Designing a minibinder against Ferritin and Dps from Rhodospirillum rubrum

Target sequence: MQFSSNTATPLLPNKSIESLGEHLSWAIELHAQVTQALWASRDPAQIVLHRVLIEVATEIETSAHLMASRITALGGDPRDPLQVEADRLFLLFQGFGPSDIRQQLLAVAASLAAFGHSLREAIRQAVSIDDAPTAHLFIELSRAIDRRFWALDSHISPHERRREDLSFDQDQDEGFDPQKPGESQSR

Starting binder: DDEFIDRFVAYLLEYLRRNGTPEAVEYFNRMLKILGLKYRFRANDDTISLEALDGDGNVIDYIRFRRER

In silico complex, binder last:
Amino acid sequence: MQFSSNTATPLLPNKSIESLGEHLSWAIELHAQVTQALWASRDPAQIVLHRVLIEVATEIETSAHLMASRITALGGDPRDPLQVEADRLFLLFQGFGPSDIRQQLLAVAASLAAFGHSLREAIRQAVSIDDAPTAHLFIELSRAIDRRFWALDSHISPHERRREDLSFDQDQDEGFDPQKPGESQSR
Amino acid sequence: DDEFIDRFVAYLLEYLRRNGTPEAVEYFNRMLKILGLKYRFRANDDTISLEALDGDGNVIDYIRFRRER
């Protein structure tokens, strides 16, 4: 059922509220994951990394508050969790078994990247339904999450390689570009 | 953003090179599928392969990396 074509009002707010609710729920779970990594990173030798994780957690918390506020502005209730697709919660990678701090950081980075990717898709959805304020919010969140991801990335992936980058052998590059064909590694 | 996706896949690969169990490989392949990314990991005893897929799921290219041991 279509109302007047010149209104951006609520006959379709369910899609924006659903997208915001899904990302809000995801942000809450991602915040819990980062908090667990903070507890695991309490080694004083990791002070700079610890600060980066605090900034990530703070950004996620801010993002959640902003999404909750937008849900309210659309006439929704941010306390009413929308059914989050099980597949989206699956994207919150937690790791397998006992892990050192590097493994936990890789898991946080992967989860943060998946969240950022989903925010970019959410921009397109909000634009497609002519919800400019929601699209603007997702743009701002995407930028903030990107900043935190790249800050974290700079501490996980140092430019200087160590001898352990070679594993058993001294071959095979890390230069694979997922958008470009690669080749077999040597023996 | 292609650069963002490249780093995401690189993080998954680094994890698998250190802990490339069948469970982790299956998990990451499901993540890639859910995200609509046309890549797939495979693991054998000594290597982790990242395969690029076409729209029908056929491998169109790949690259192999040694496991970290």

All structures and binding effects here are predictions from computer-built interfaces, not measurements.

Step 1. Changing the binder's phenylalanine 8 to methionine, alanine 24 to asparagine and isoleucine 34 to methionine has a strongly positive predicted effect. The start has no reliable docked structure, but now Met8, in the binder's first helix, lies against target Ala110, Ala113 and Ala114. A flexible, nonpolar chain plausibly suits this patch of small side chains. In the second helix, Met34 meets target Arg88 and Leu89, while Asn24 has no lasting partner. The three share the credit, and this becomes the working design.

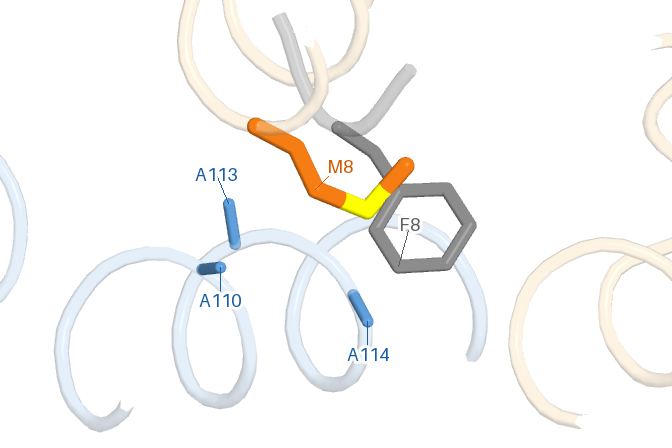
Phenylalanine 8 to methionine beside target Ala110, Ala113 and Ala114, with the old side chain gray, the new one orange and target residues blue. Throughout, dashed lines are the polar contacts of just the one model drawn; the discussion ignores those that don't recur across predictions.

Step 2. With glutamate 14 to aspartate, tyrosine 15 to aspartate and leucine 35 to alanine, the predicted effect is strongly negative. The model no longer settles on a binding mode. Glu14 had paired with target Arg102, Tyr15 had covered target Gln103, Leu106 and Ala107, and Leu35 had rested on target Ala114 and His117. A charge on a largely nonpolar patch and the loss of leucine's bulk are both likely costs.

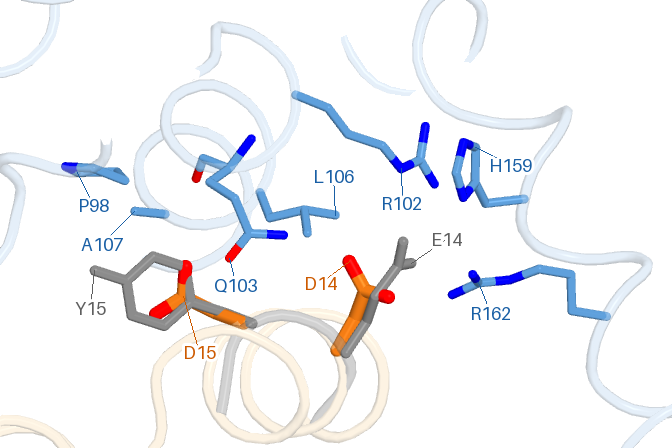
Tyrosine 15 and glutamate 14 to aspartate, overlaid on the earlier pose near target Arg102, Gln103, Leu106 and Ala107.

Step 3. Arginine 7 to lysine, methionine 31 to isoleucine and arginine 64 to lysine together have a negative predicted effect. Lys7 keeps arginine's contacts with target Phe149, Trp150 and Asp153 but loses the salt bridge to Glu160. Ile31 only grazes target Ala114, where methionine sat snugly, and strand position 64 is peripheral with either residue. The binder also shifts, taking Met34 off target Leu89, so no single cause stands out.

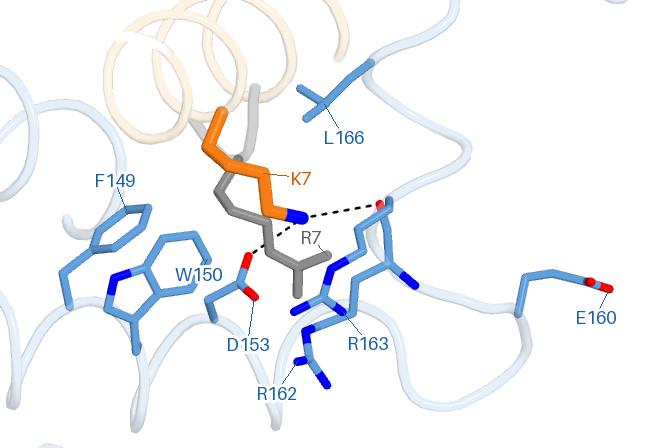
Arginine 7 to lysine near target Phe149, Trp150, Asp153 and Glu160.

Step 4. The predicted effect of leucine 12 to isoleucine with tyrosine 15 to isoleucine is positive, and both enter the working design. Ile15 retains tyrosine's contacts with target Gln103, Leu106 and Ala107 and adds Phe96, suggesting that a compact hydrophobic residue fits well here. Ile12 has a lighter hold on target Ala110 than leucine did, while a shift brings binder Met31 against target Ser111.

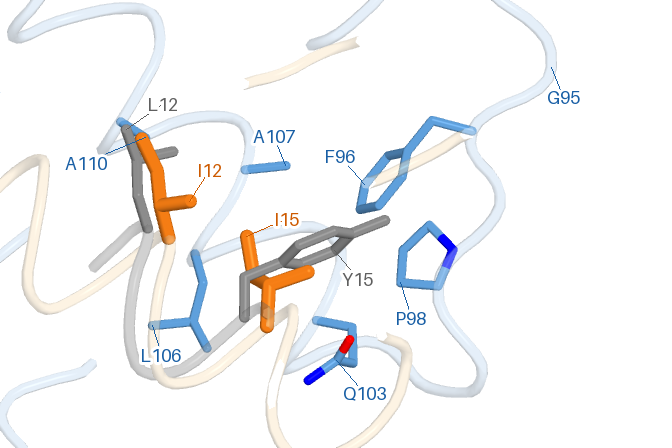
Tyrosine 15 and leucine 12 to isoleucine near target Phe96, Leu106, Ala107 and Ala110.

Step 5. Glutamate 3 to methionine, isoleucine 5 to asparagine and tyrosine 11 to glutamine give a large negative predicted effect. No dependable complex emerges. Tyr11 had lain against target Leu106, Ala109, Phe149 and Ile156 while hydrogen bonding to Asp153, and glutamine offers little of that nonpolar surface. The other substitutions may contribute, since Glu3 had leaned on target Trp150 and Ile5 on His117.

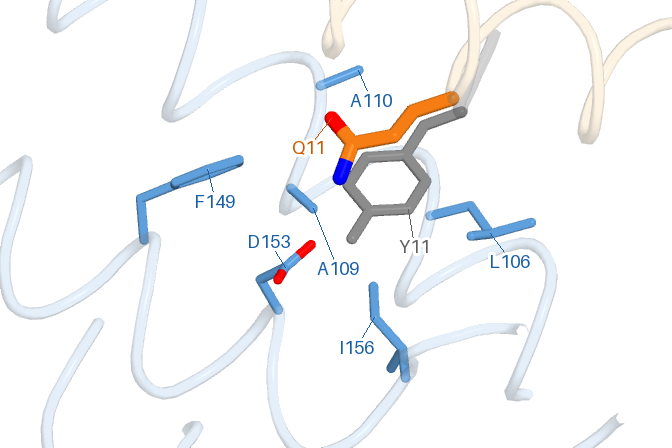
Tyrosine 11 to glutamine, overlaid on the earlier pose near target Leu106, Phe149 and Asp153.

Step 6. For aspartate 1 to glutamate, phenylalanine 4 to histidine and methionine 34 to leucine, the predicted effect is neutral. His4 keeps phenylalanine's place against target Arg120, Asp146, Phe149 and Trp150, adding contact with Ala113 and hydrogen bonds to Asp146 and Trp150. Meanwhile, position 34 lets go of target Trp26, Phe90 and Leu91, and position 1 loses its faint touch on Arg120. Gains and losses may cancel, and the working design stays.

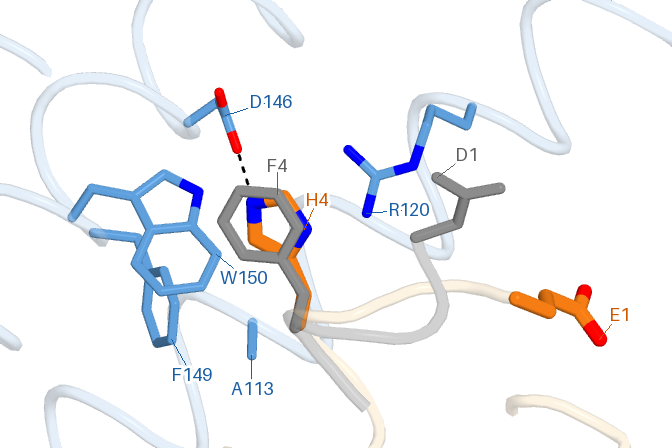
Phenylalanine 4 to histidine and aspartate 1 to glutamate near target Arg120, Asp146 and Trp150, with the old binder overlaid on the new pose.

Step 7. Pairing phenylalanine 4 to methionine with glutamate 14 to tyrosine has a negative predicted effect. Met4 exchanges contact with target Arg120 for Ala113. Tyr14 still lies against target Arg102 and Leu106 but, being uncharged, cannot form the salt bridge. Binder Arg18 also loses its bridge to target Asp100, so weaker charge pairing is a reasonable explanation.

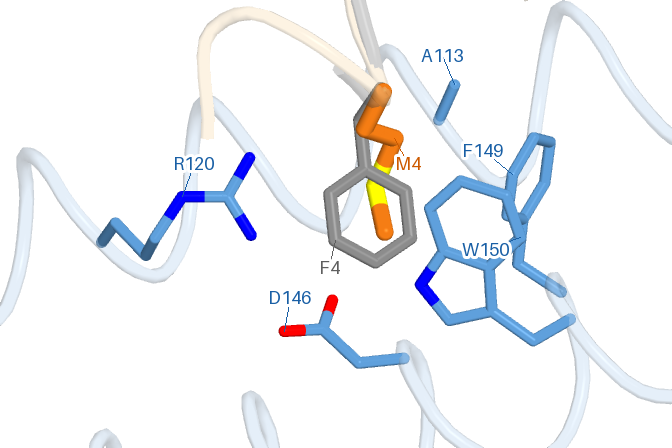
Phenylalanine 4 to methionine near target Ala113, Arg120 and Phe149, with the old binder overlaid on the new pose.

Step 8. Isoleucine 15 to tryptophan and leucine 35 to phenylalanine produce a strongly negative predicted effect. Trp15 hydrogen bonds to the backbone of target Gln103 but gives up Phe96 and Ala107, and Phe35 loses target His117. The larger rings seem to displace the binder: its Met8 leaves target Ala113, its Met31 leaves Ala114, and its Asp1 ends up near the like-charged Glu121.

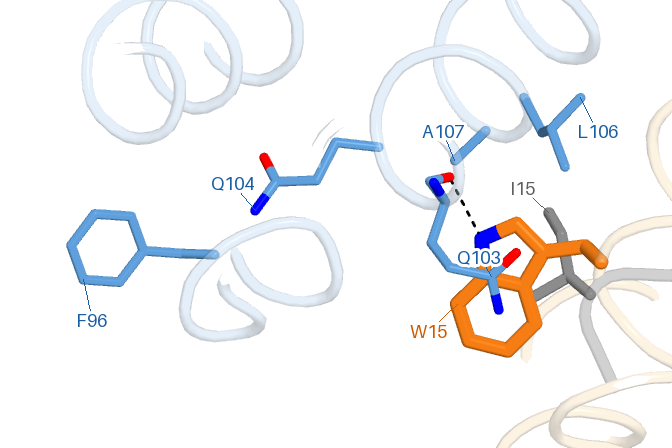
Isoleucine 15 to tryptophan near target Phe96, Gln103, Leu106 and Ala107.

Step 9. Arginine 7 to lysine, this time with tyrosine 27 to threonine, has an essentially neutral predicted effect and is not carried forward. Lysine preserves the salt bridge to target Asp153 and the contacts with Phe149 and Trp150, so either long, positive side chain appears workable. Tyr27 had only brushed the target, which may be why shrinking it costs little, even though binder Met31 loses target Ser111.

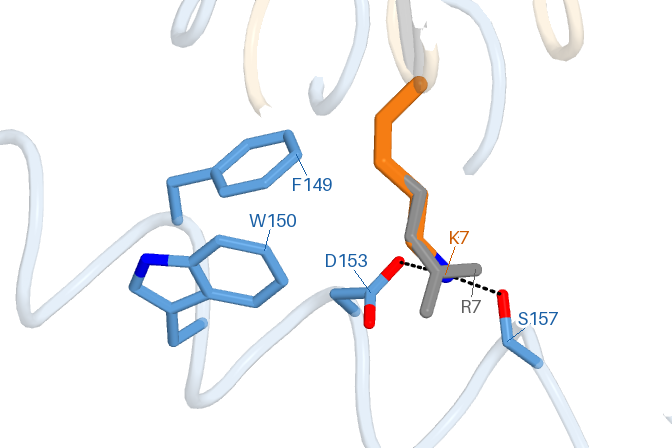
Arginine 7 to lysine near target Phe149, Trp150 and Asp153, with the old binder overlaid on the new pose.

Step 10. Taking methionine 8 to threonine and isoleucine 15 to valine makes for a large negative predicted effect. Thr8 reaches only Ala110 of the three target alanines, and Val15 keeps target Phe96 and Leu106 but loses Gln103 and Ala107. Both are probably too short to fill their sites. New contacts from binder Tyr27 and Phe28 do not make up the difference.

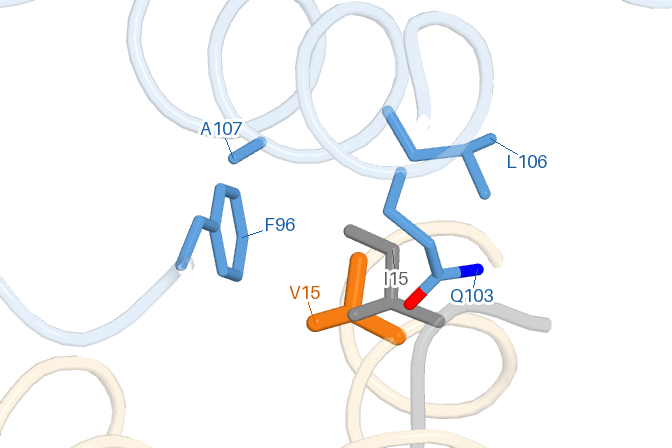
Isoleucine 15 to valine near target Phe96, Gln103, Leu106 and Ala107.

Step 11. The predicted effect is strongly negative for tyrosine 27 to phenylalanine plus phenylalanine 28 to methionine. Phe27 settles against target Leu91 and Leu92, but Met28 has no stable partner, whereas Phe28 had met target Phe96. The binder moves, and its Met31 comes off target Ser111. The lost aromatic pairing may matter, though the contacts do not fully explain so large a drop.

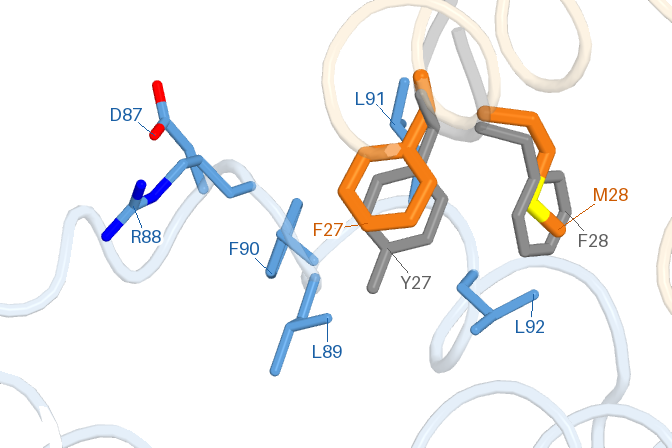
Tyrosine 27 to phenylalanine and phenylalanine 28 to methionine near target Phe90, Leu91 and Leu92, with the old binder overlaid on the new pose.

Step 12. Glutamate 23 to lysine and methionine 34 to leucine have a negligible predicted effect, leaving the working design as it is. Lys23 skims target Gln94 and Gly95, where glutamate had no regular contact. Leu34 keeps target Trp26 but drops Phe90 and Leu91. New hydrogen bonds, from the binder's Ile15 backbone to target Gln103 and from its Asn24 to the target Gly97 backbone, may offset that loss.

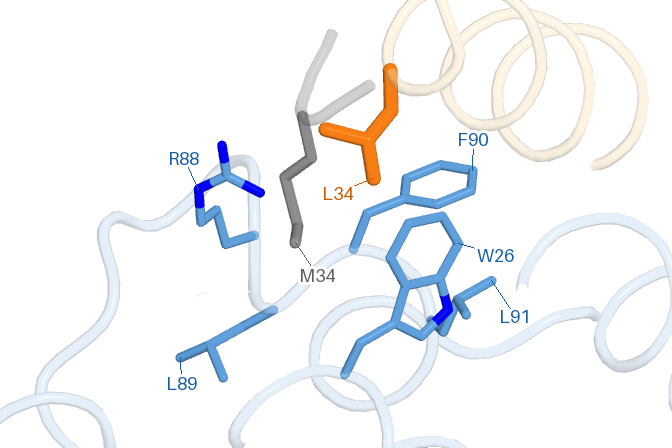
Methionine 34 to leucine near target Trp26, Phe90 and Leu91.

Step 13. Glutamate 14 to aspartate, combined with arginine 30 to serine, has a negative predicted effect. Asp14 maintains both the salt bridge to target Arg102 and the contact with Leu106, and Ser30 loses only a glancing touch on target Phe90. The binder shifts, perhaps to accommodate the shorter acid, but the contacts give no clear reason for the decline.

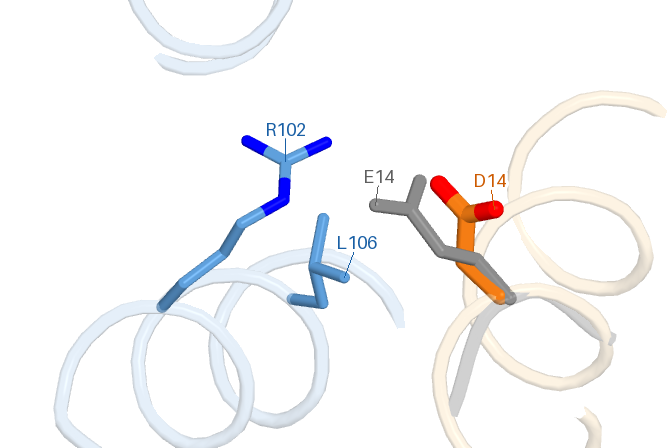
Glutamate 14 to aspartate beside target Arg102 and Leu106, with the old binder overlaid on the new pose.

Step 14. From methionine 8 to glutamine, tyrosine 11 to tryptophan and asparagine 24 to glycine comes a strongly negative predicted effect. The binder's placement becomes uncertain. Glutamine would bring a polar amide to the target's alanine patch, while tryptophan is bulkier than tyrosine and lacks the hydroxyl suited to target Asp153. Glycine removes the side chain that lay against target Phe96 and may loosen the second helix. Any of these could be responsible.

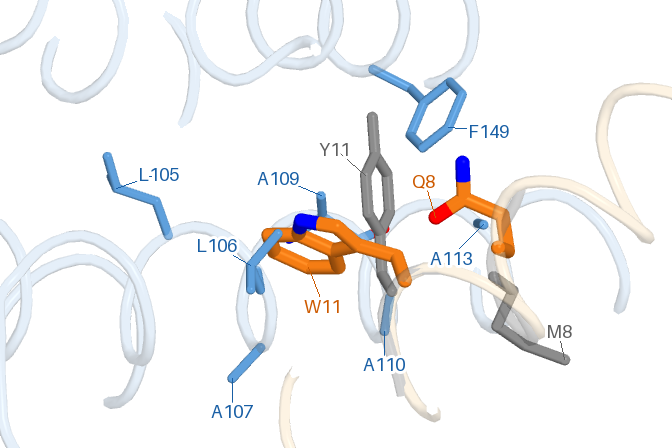
Tyrosine 11 to tryptophan and methionine 8 to glutamine, overlaid on the earlier pose near target Leu106, Ala110, Ala113 and Phe149.

Step 15. When phenylalanine 4 to histidine accompanies glutamate 14 to aspartate, the predicted effect is negative. His4 again hydrogen bonds to target Asp146 and Trp150, and Asp14 still pairs with target Arg102, so the contacts do not explain the result. Histidine was tolerated in step 6, whereas every variant with Asp14 has fared worse, which suggests that glutamate's extra length matters.

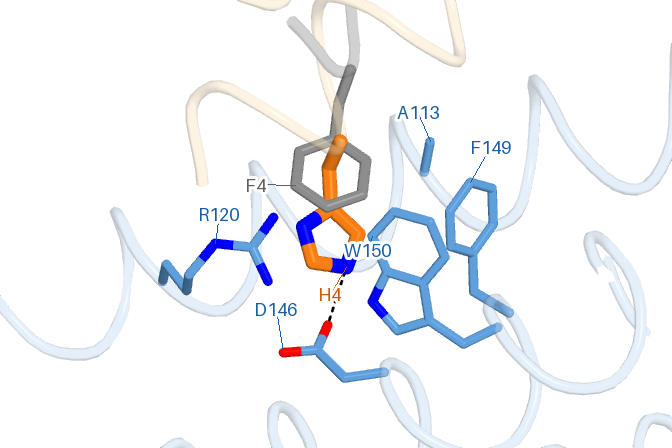
Phenylalanine 4 to histidine near target Arg120, Asp146, Phe149 and Trp150.

Step 16. Phenylalanine 4 to methionine with isoleucine 60 to valine has a positive predicted effect, and both are kept. Met4 again trades target Arg120 for Ala113 while holding Asp146, Phe149 and Trp150. Strand position 60 has no consistent target contact before or after, but the binder shifts and its Arg17 gains a salt bridge to target Asp165. Neither substitution is tested alone, though Met4's presence here points to Tyr14 as the likelier problem in step 7.

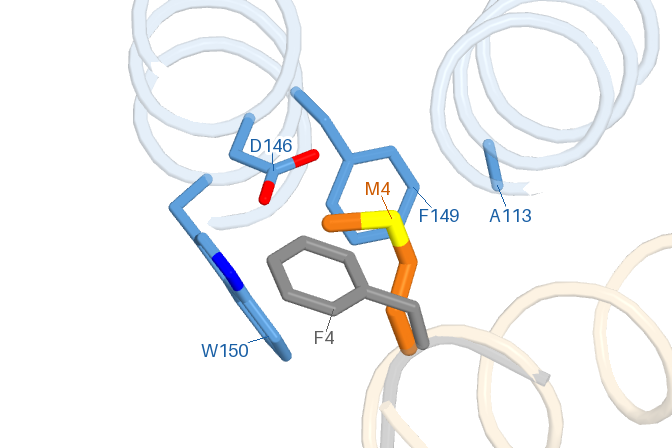
Phenylalanine 4 to methionine near target Ala113, Asp146, Phe149 and Trp150, with the old binder overlaid on the new pose.

The best design overall combines the substitutions from steps 1, 4 and 16. It has a confidently modelled interface and is predicted to bind far better than the start.

Final binder: DDEMIDRMVAYILEILRRNGTPENVEYFNRMLKMLGLKYRFRANDDTISLEALDGDGNVVDYIRFRRER

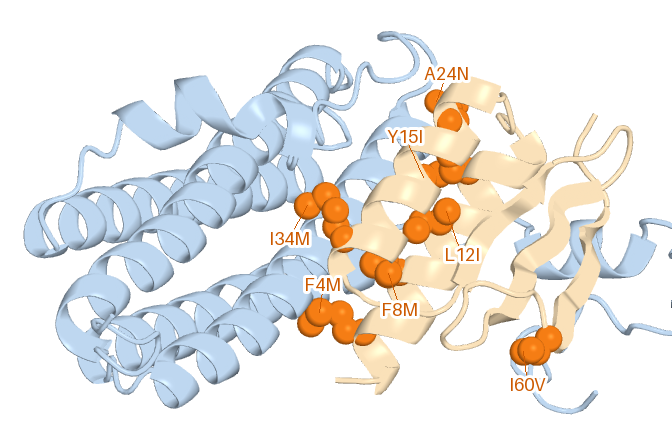
The final complex, with the target pale blue, the binder pale orange and side chains that differ from the start as orange spheres.

For this target, the predictions favor a first helix with a closely fitted, mostly nonpolar face. That means methionine at binder position 8 over target Ala110, Ala113 and Ala114, tyrosine at 11 between target Leu106, Phe149 and Asp153, and isoleucine at 15 against target Phe96, Leu106 and Ala107. Position 4, beside target Phe149 and Trp150, is more forgiving, with methionine in the best design.

Around that core, they favor complementary charges: arginine or lysine at binder position 7 for target Asp153, and full-length glutamate at 14 for target Arg102. The second helix adds hydrophobic support, with Phe28 on target Phe93, Met31 on Ala114, and Leu35 on Trp26 and His117.

Since substitutions were always tested in groups, the cautions are inferences. The predictions argue against polar residues at binder position 8, glutamine or tryptophan at 11, aspartate or tyrosine at 14, aspartate, valine or tryptophan at 15, methionine at 28, and alanine or phenylalanine at 35.